Antibody Fv design against a DUF211 domain-containing protein

The target was a DUF211 domain-containing protein from Thermoprotei: MGIKKIVLDVLKMLKGPTIIDVARRLLEIDGIKSVNIKVNEIDVETLTLTITIEGTDIDFNTIKNVIEDLGGVIHSVDEVTATKE

The starting Fv, with heavy (HC) and light (LC) chains each numbered sequentially, was: VH: QVQLQESGPGLVKPSETLSLTCTVSGGSIGSRNSYWGWIRQPPGKGLEWIGSIRYRGTTSYNPSLKSRVTISVDTSKNQFSLKMNSMTAADTAVYYCARLSPILKRAGGPTIIYFFLYWGQGTLVTVSS VL: QSALTQPPSVSGAPGQRVAISCTGSSAYIGDDTSVHWYQQLPRTAPKLLIYGNNKQASGVPDRFSGSQSGTSASLVITGLQPEDEADYFCQSQDDDTGTPVFGTGTKVTVL

Predicted structure:
Amino acid sequence: MGIKKIVLDVLKMLKGPTIIDVARRLLEIDGIKSVNIKVNEIDVETLTLTITIEGTDIDFNTIKNVIEDLGGVIHSVDEVTATKE
Amino acid sequence: QVQLQESGPGLVKPSETLSLTCTVSGGSIGSRNSYWGWIRQPPGKGLEWIGSIRYRGTTSYNPSLKSRVTISVDTSKNQFSLKMNSMTAADTAVYYCARLSPILKRAGGPTIIYFFLYWGQGTLVTVSS
Amino acid sequence: QSALTQPPSVSGAPGQRVAISCTGSSAYIGDDTSVHWYQQLPRTAPKLLIYGNNKQASGVPDRFSGSQSGTSASLVITGLQPEDEADYFCQSQDDDTGTPVFGTGTKVTVL
Repeated sequence: MGIKKIVLDVLKMLKGPTIIDVARRLLEIDGIKSVNIKVNEIDVETLTLTITIEGTDIDFNTIKNVIEDLGGVIHSVDEVTATKE
Repeated sequence: QVQLQESGPGLVKPSETLSLTCTVSGGSIGSRNSYWGWIRQPPGKGLEWIGSIRYRGTTSYNPSLKSRVTISVDTSKNQFSLKMNSMTAADTAVYYCARLSPILKRAGGPTIIYFFLYWGQGTLVTVSS
Repeated sequence: QSALTQPPSVSGAPGQRVAISCTGSSAYIGDDTSVHWYQQLPRTAPKLLIYGNNKQASGVPDRFSGSQSGTSASLVITGLQPEDEADYFCQSQDDDTGTPVFGTGTKVTVL
């Protein structure tokens, strides 16, 4: 019951935590089962990322806060899958 | 390395529509962080931002020009374009296309700041009878 | 006036230091903004020199530096060279709307 999958377009600073750190921190969130991070492009000071998160009752606000704490910002929510079951 | 080249007519009659195209090489216009802009410079004067477009078609326009400007992207041709209606003598300028690049700044919360990383060589557009 | 104001011209002899100011309201120069600088050689397109207040673009000589304090930003050229004779523009954005704005421009003359 709830959000099972979310796909995010994320802009992240080059400096600071790595995408490995981001994946590990996101996996610590209750209800998240898997995290996939794809680097789409490297710019002068930033990375663009596609972050795919799967789980059973994903809390978007918790994800947003983790990403922002690690030096990122969510550009858009590109995909959401929600189920009753 | 990304390169940009403007193309279009050098002369436009008053009240007519300017149509310019920017061809991007050395990179894909359809990448996720693609942010592309138009800037103009009247002869001997300063620079004025016209508008920008993201690869998904989201546009942002200078409020003073918004009513007569349209920017679009054609990913199949690796191009983005500027249309400006109702041209007057005051619109005579060198028109530049450019690629914008972001920085994140954290003063109270995340803010995206853009600068103009790569510029085309410019094309002069004269508005004259 | 929401514009970024620069002196119309500055000059110096080869080897000297020149500074170009860029001033605006807190909406354009402050904690939520960054100032960028462009060099425009005669009859050429602008070229990025400094971004994010004080970071040099790739290939820019060390003699170019930038800073920001309060509602003012500065581009400094040390060891002035004849090839530095150009127009220089600052750029920021409105801290609320994100609208990019350019400064009025400064002509640097090398004596």

All structures and binding effects here were computed rather than measured.

The first variant carried HC S101→T in CDR-H3, where the serine hydrogen-bonded to target D43. All told, it was predicted to bind more weakly than the starting design, which remained the incumbent. Threonine rested against target D43 and V44 without that bond, suggesting that its extra methyl group disturbed the hydroxyl's placement.

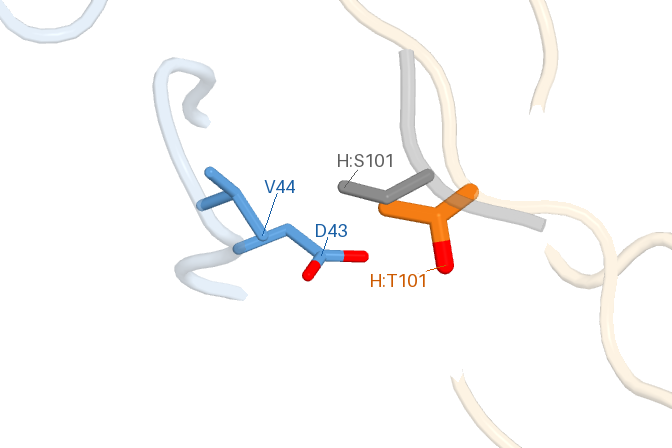
HC S101→T is shown with target D43 and V44, the old side chain in gray, the new in orange and target residues in blue. The close-ups each come from a single predicted structure, whose polar contacts are dashed; some don't hold up in repeat predictions, and the text doesn't count them.

HC R99→M/R106→G replaced two CDR-H3 arginines: R99 formed salt bridges with target E41 and D43, while R106 touched target M13 and hydrogen-bonded to the E68 backbone. Were the pair adopted, the target would be expected to be held far more weakly. Methionine found no steady partner, glycine only grazed target M13, and the pose shifted. Losing charge pairing with the acidic patch plausibly contributed, though neither substitution was tested alone.

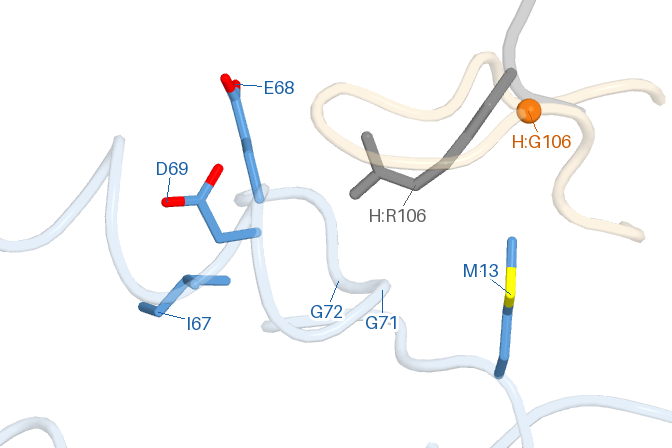
HC R106→G is shown with target M13, E68 and D69.

HC I112→E changed a CDR-H3 residue lying against target L11 and V73. According to the model, it likely enhanced binding, and the variant became the incumbent. Glutamate kept the L11 contact and hydrogen-bonded to target H75, while HC I103 reached target M13 and HC R54 lost its salt bridge to target D9. Glutamate probably suited this mixed surface by offering methylenes to the leucine and a carboxylate to the histidine.

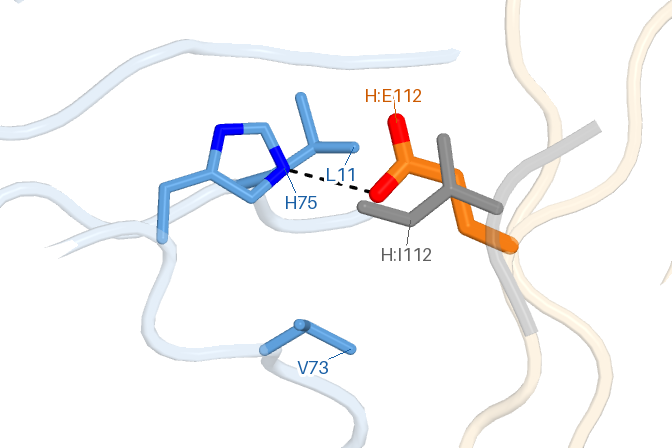
HC I112→E is shown with target L11, V73 and H75.

HC N33→G altered a CDR-H1 residue that made a backbone hydrogen bond to target E41. Of the incumbent and this variant, neither was the better predicted binder, so the incumbent stayed. Glycine only skimmed the target and neighboring HC R32 lost contacts, but HC R99 gained a salt bridge to target E41, perhaps offsetting the losses.

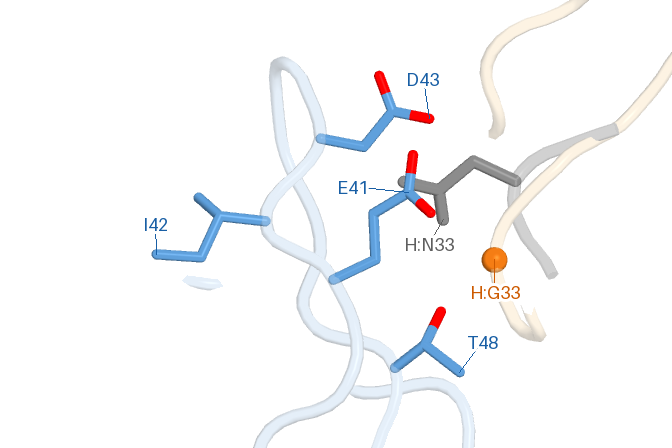
HC N33→G is shown with target E41, D43 and T48.

HC I103→Y enlarged a CDR-H3 side chain that touched target M13 and E45. In the prediction, it left the Fv less sticky toward the target. Tyrosine kept both partners, so the local contacts did not explain the decline, although HC R56 lost its hydrogen bond to target S76.

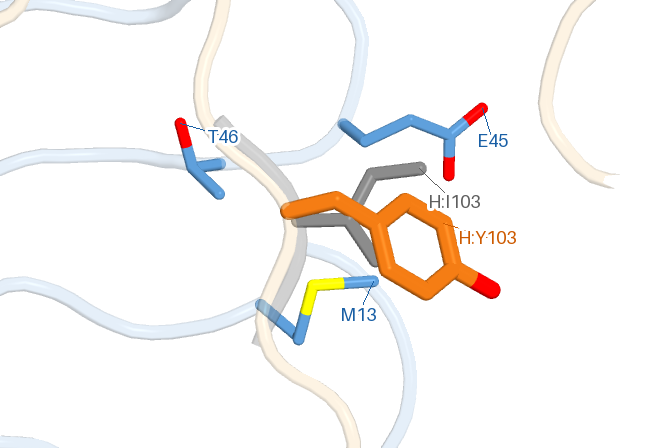
HC I103→Y is shown with target M13, E45 and T46.

HC E112→W replaced the glutamate that touched target L11 and bonded to H75. Computationally, this variant bound far less favorably than the incumbent. Tryptophan lay against target L11 and V73, as isoleucine had, but the H75 bond vanished, along with HC N33's backbone bond to target E41. Hydrophobic bulk apparently could not stand in for the polar interaction.

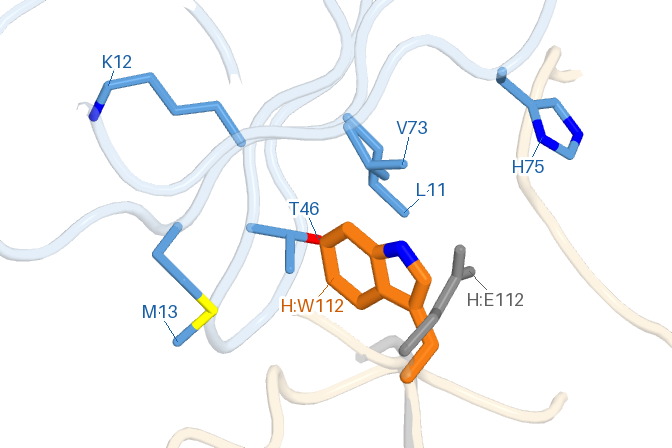
HC E112→W is shown with target L11, V73 and H75.

HC N33→Y put an aromatic ring on the residue whose backbone bonded to target E41. Overall, the variant was modelled as binding more weakly. Tyrosine hydrogen-bonded to target D9 and touched T48, but both it and HC R32 lacked the earlier backbone bonds to target E41. Accommodating the ring may have displaced CDR-H1.

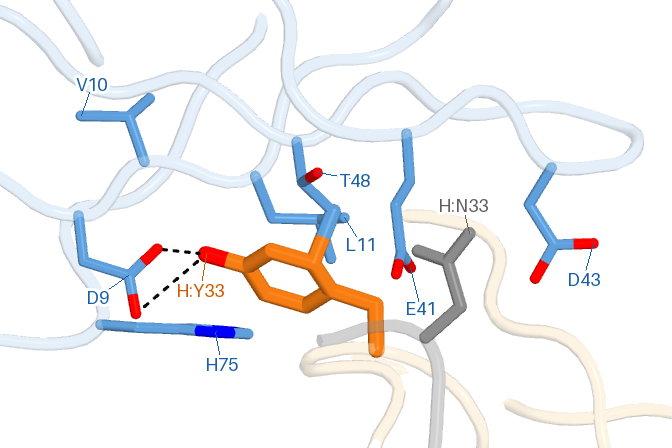
HC N33→Y is shown with target D9, E41 and T48.

HC Y55→L changed a CDR-H2 residue that only brushed target D9. If it were adopted, the predicted hold on the target would be about equally tight, so the incumbent was retained. Leucine made no lasting contact, and hydrogen bonds were traded elsewhere, consistent with the tyrosine contributing little in this design.

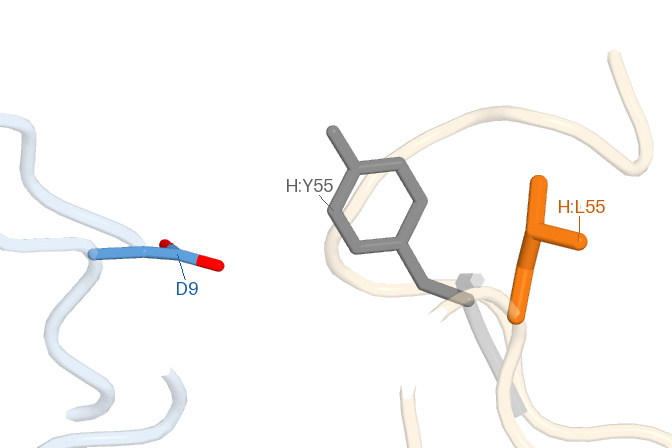
HC Y55→L is shown with target D9.

HC R32→H/LC Y51→M altered both chains. In CDR-H1, R32 formed a salt bridge with target D9, touched N40 and T48, and made a backbone bond to E41. Framework LC Y51 lay against target V44 and E45, hydrogen-bonding to the latter. The model indicated that the pair likely diminished binding greatly. The Fv took a different pose, with histidine at target D9 and D78 and methionine at target M13 and V73. Either original residue, or both, may have helped set the orientation.

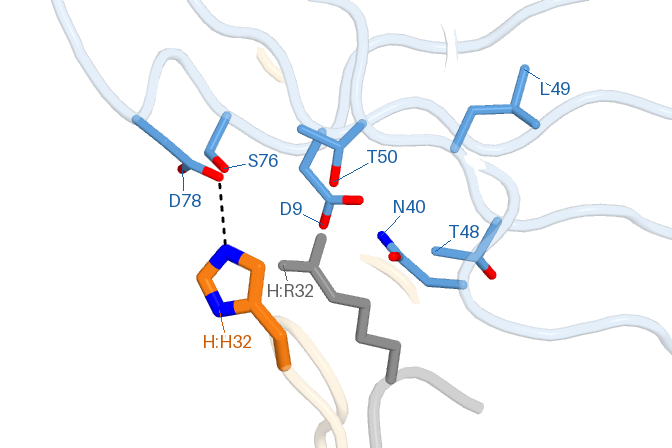
HC R32→H is shown with target D9, N40, T48 and D78.

HC R54→Y/G108→P replaced a CDR-H2 arginine that touched and hydrogen-bonded to target H75, and a CDR-H3 glycine with no steady contact. Between incumbent and variant, the better predicted binder was the variant, and both substitutions were carried forward. Neither new residue engaged the target steadily. HC L104 and R106 gained contacts with target T46 and M13 respectively, while HC I103 and P110 lost others. Proline may have stiffened the loop, or tyrosine removed a poorly paired charge, but the contacts did not settle the cause.

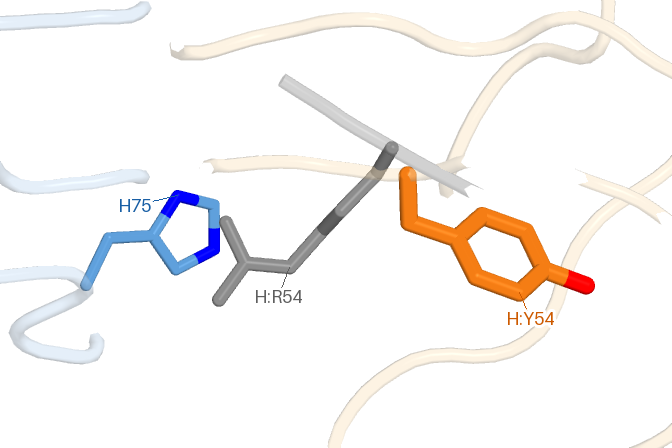
HC R54→Y is shown with target H75.

HC Y55→W/S101→D changed the tyrosine, now resting on target H75, and the serine bonded to target D43. As computed, the pair made the Fv far less sticky. No reliable pose emerged, so the new contacts were unknown. Repulsion between aspartate and target D43 was a plausible cause, but tryptophan's bulk could also have mattered.

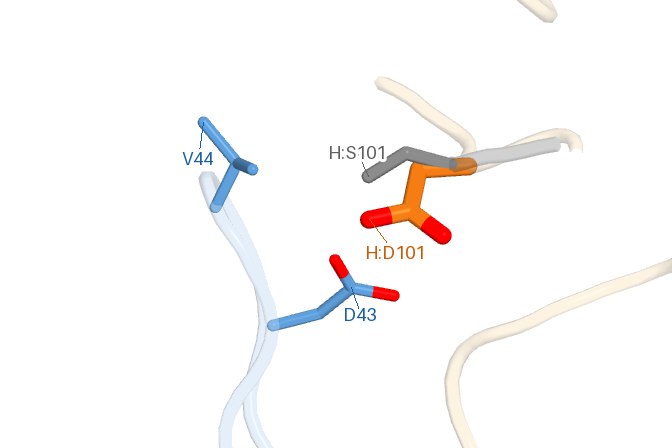
HC S101→D is shown with target D43 and V44, the variant laid onto the earlier design's pose.

HC N33→G was tried again in the current incumbent, where the asparagine only grazed target T48. Computationally, the variant compared unfavorably with the incumbent. Glycine grazed the same residue, and HC R32 and Y54 even gained contacts, leaving the decline unexplained. Added loop flexibility might have cost more here than in the earlier background.

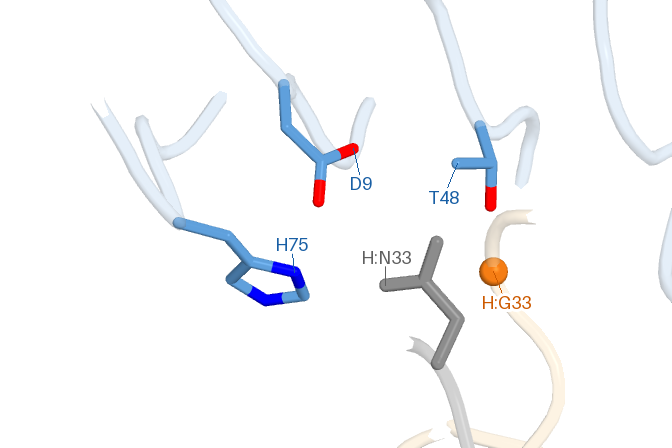
HC N33→G is shown with target D9, T48 and H75.

HC R106→Y replaced the CDR-H3 arginine lying against target M13. On balance, the variant was predicted to bind more weakly. Tyrosine kept that contact, touched target G71 and bonded to its backbone, and HC I103 and P110 gained contacts while HC L104 lost target T46. The contacts offered no clear explanation, but arginine's charge may have suited the nearby acidic target residues E68 and D69.

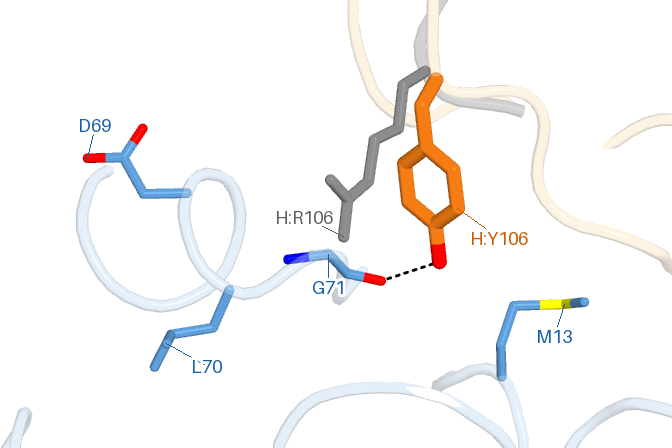
HC R106→Y is shown with target M13, D69 and G71.

HC P110→L changed a CDR-H3 proline that had no steady target contact in the incumbent. With leucine there, the target was expected to be held more tightly, and this variant became the incumbent. Leucine settled against target E68, G71, G72 and V73, while HC R106 exchanged its contact with target M13 for a bond to the E68 backbone. The longer nonpolar side chain probably covered surface that proline had left open.

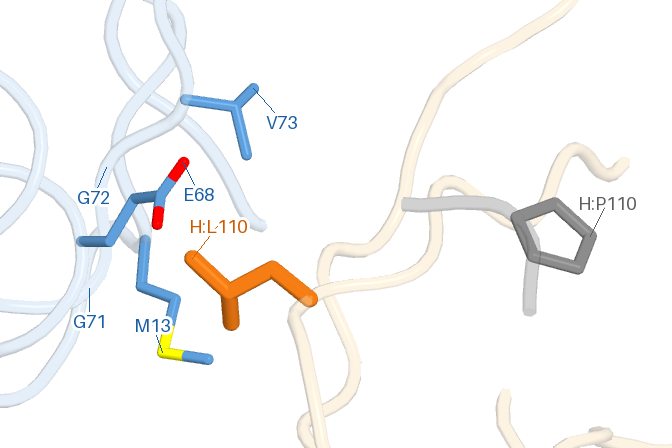
HC P110→L is shown with target E68, G71, G72 and V73, the old binder laid onto the new pose.

HC E112→T shortened the side chain that touched target L11 and H75 and hydrogen-bonded to the histidine. By the model's account, it likely reduced binding, so glutamate stayed. Threonine made no steady contact and was presumably too short to reach either partner.

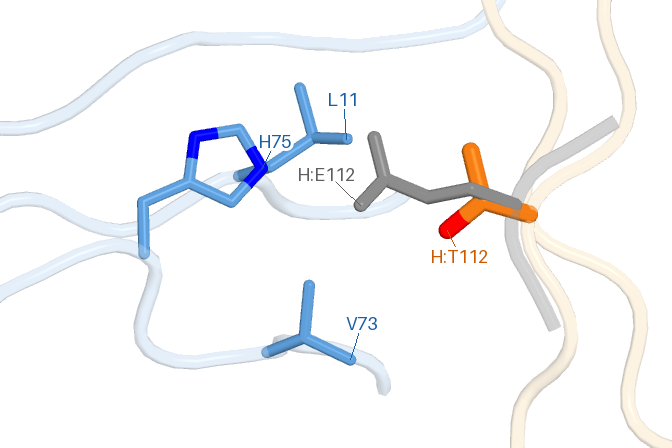
HC E112→T is shown with target L11, V73 and H75.

The best design overall, predicted to bind far better than the start, carried HC R54→Y/G108→P/P110→L/I112→E: VH: QVQLQESGPGLVKPSETLSLTCTVSGGSIGSRNSYWGWIRQPPGKGLEWIGSIYYRGTTSYNPSLKSRVTISVDTSKNQFSLKMNSMTAADTAVYYCARLSPILKRAPGLTEIYFFLYWGQGTLVTVSS VL: QSALTQPPSVSGAPGQRVAISCTGSSAYIGDDTSVHWYQQLPRTAPKLLIYGNNKQASGVPDRFSGSQSGTSASLVITGLQPEDEADYFCQSQDDDTGTPVFGTGTKVTVL

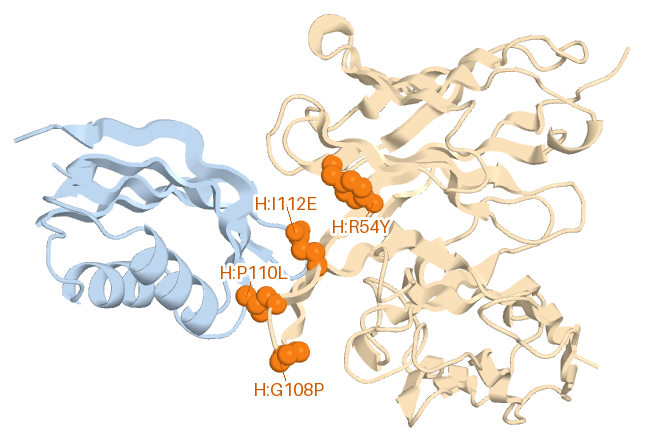
The whole final complex is shown with the target in pale blue, the binder in pale orange and side chains that differ from the start as orange spheres.

The predictions favored an interface carried mainly by CDR-H3. The clearest preferences were glutamate at HC 112, long enough to touch target L11 and bond to H75, and leucine at HC 110, covering the stretch where the target's helix led into a strand. They also favored a small hydroxyl at HC 101 facing target D43, isoleucine over tyrosine at HC 103, and arginine at HC 106 beside target E68 and D69. HC Y54 and P108 were supported only as a pair.

The modelled interface also paired HC R99 with target D43, HC R56 with target D9 and D78, and LC Y51 and K55 with target E45. Nonpolar HC P102 and L104 covered the area around target L11, and HC F115 and L117 met target V44. None of these was varied alone, so their roles were inferred largely from structure.

The predictions argued against tryptophan or threonine at HC 112, threonine and possibly an acid at HC 101, and tyrosine at HC 33, 103 or 106, while glycine at HC 33 was neutral at best. Jointly replacing HC R99 and R106, or HC R32 and LC Y51, was especially costly. Extra contacts alone were an unreliable guide, and matching each patch's charge, polarity and reach appeared to matter more.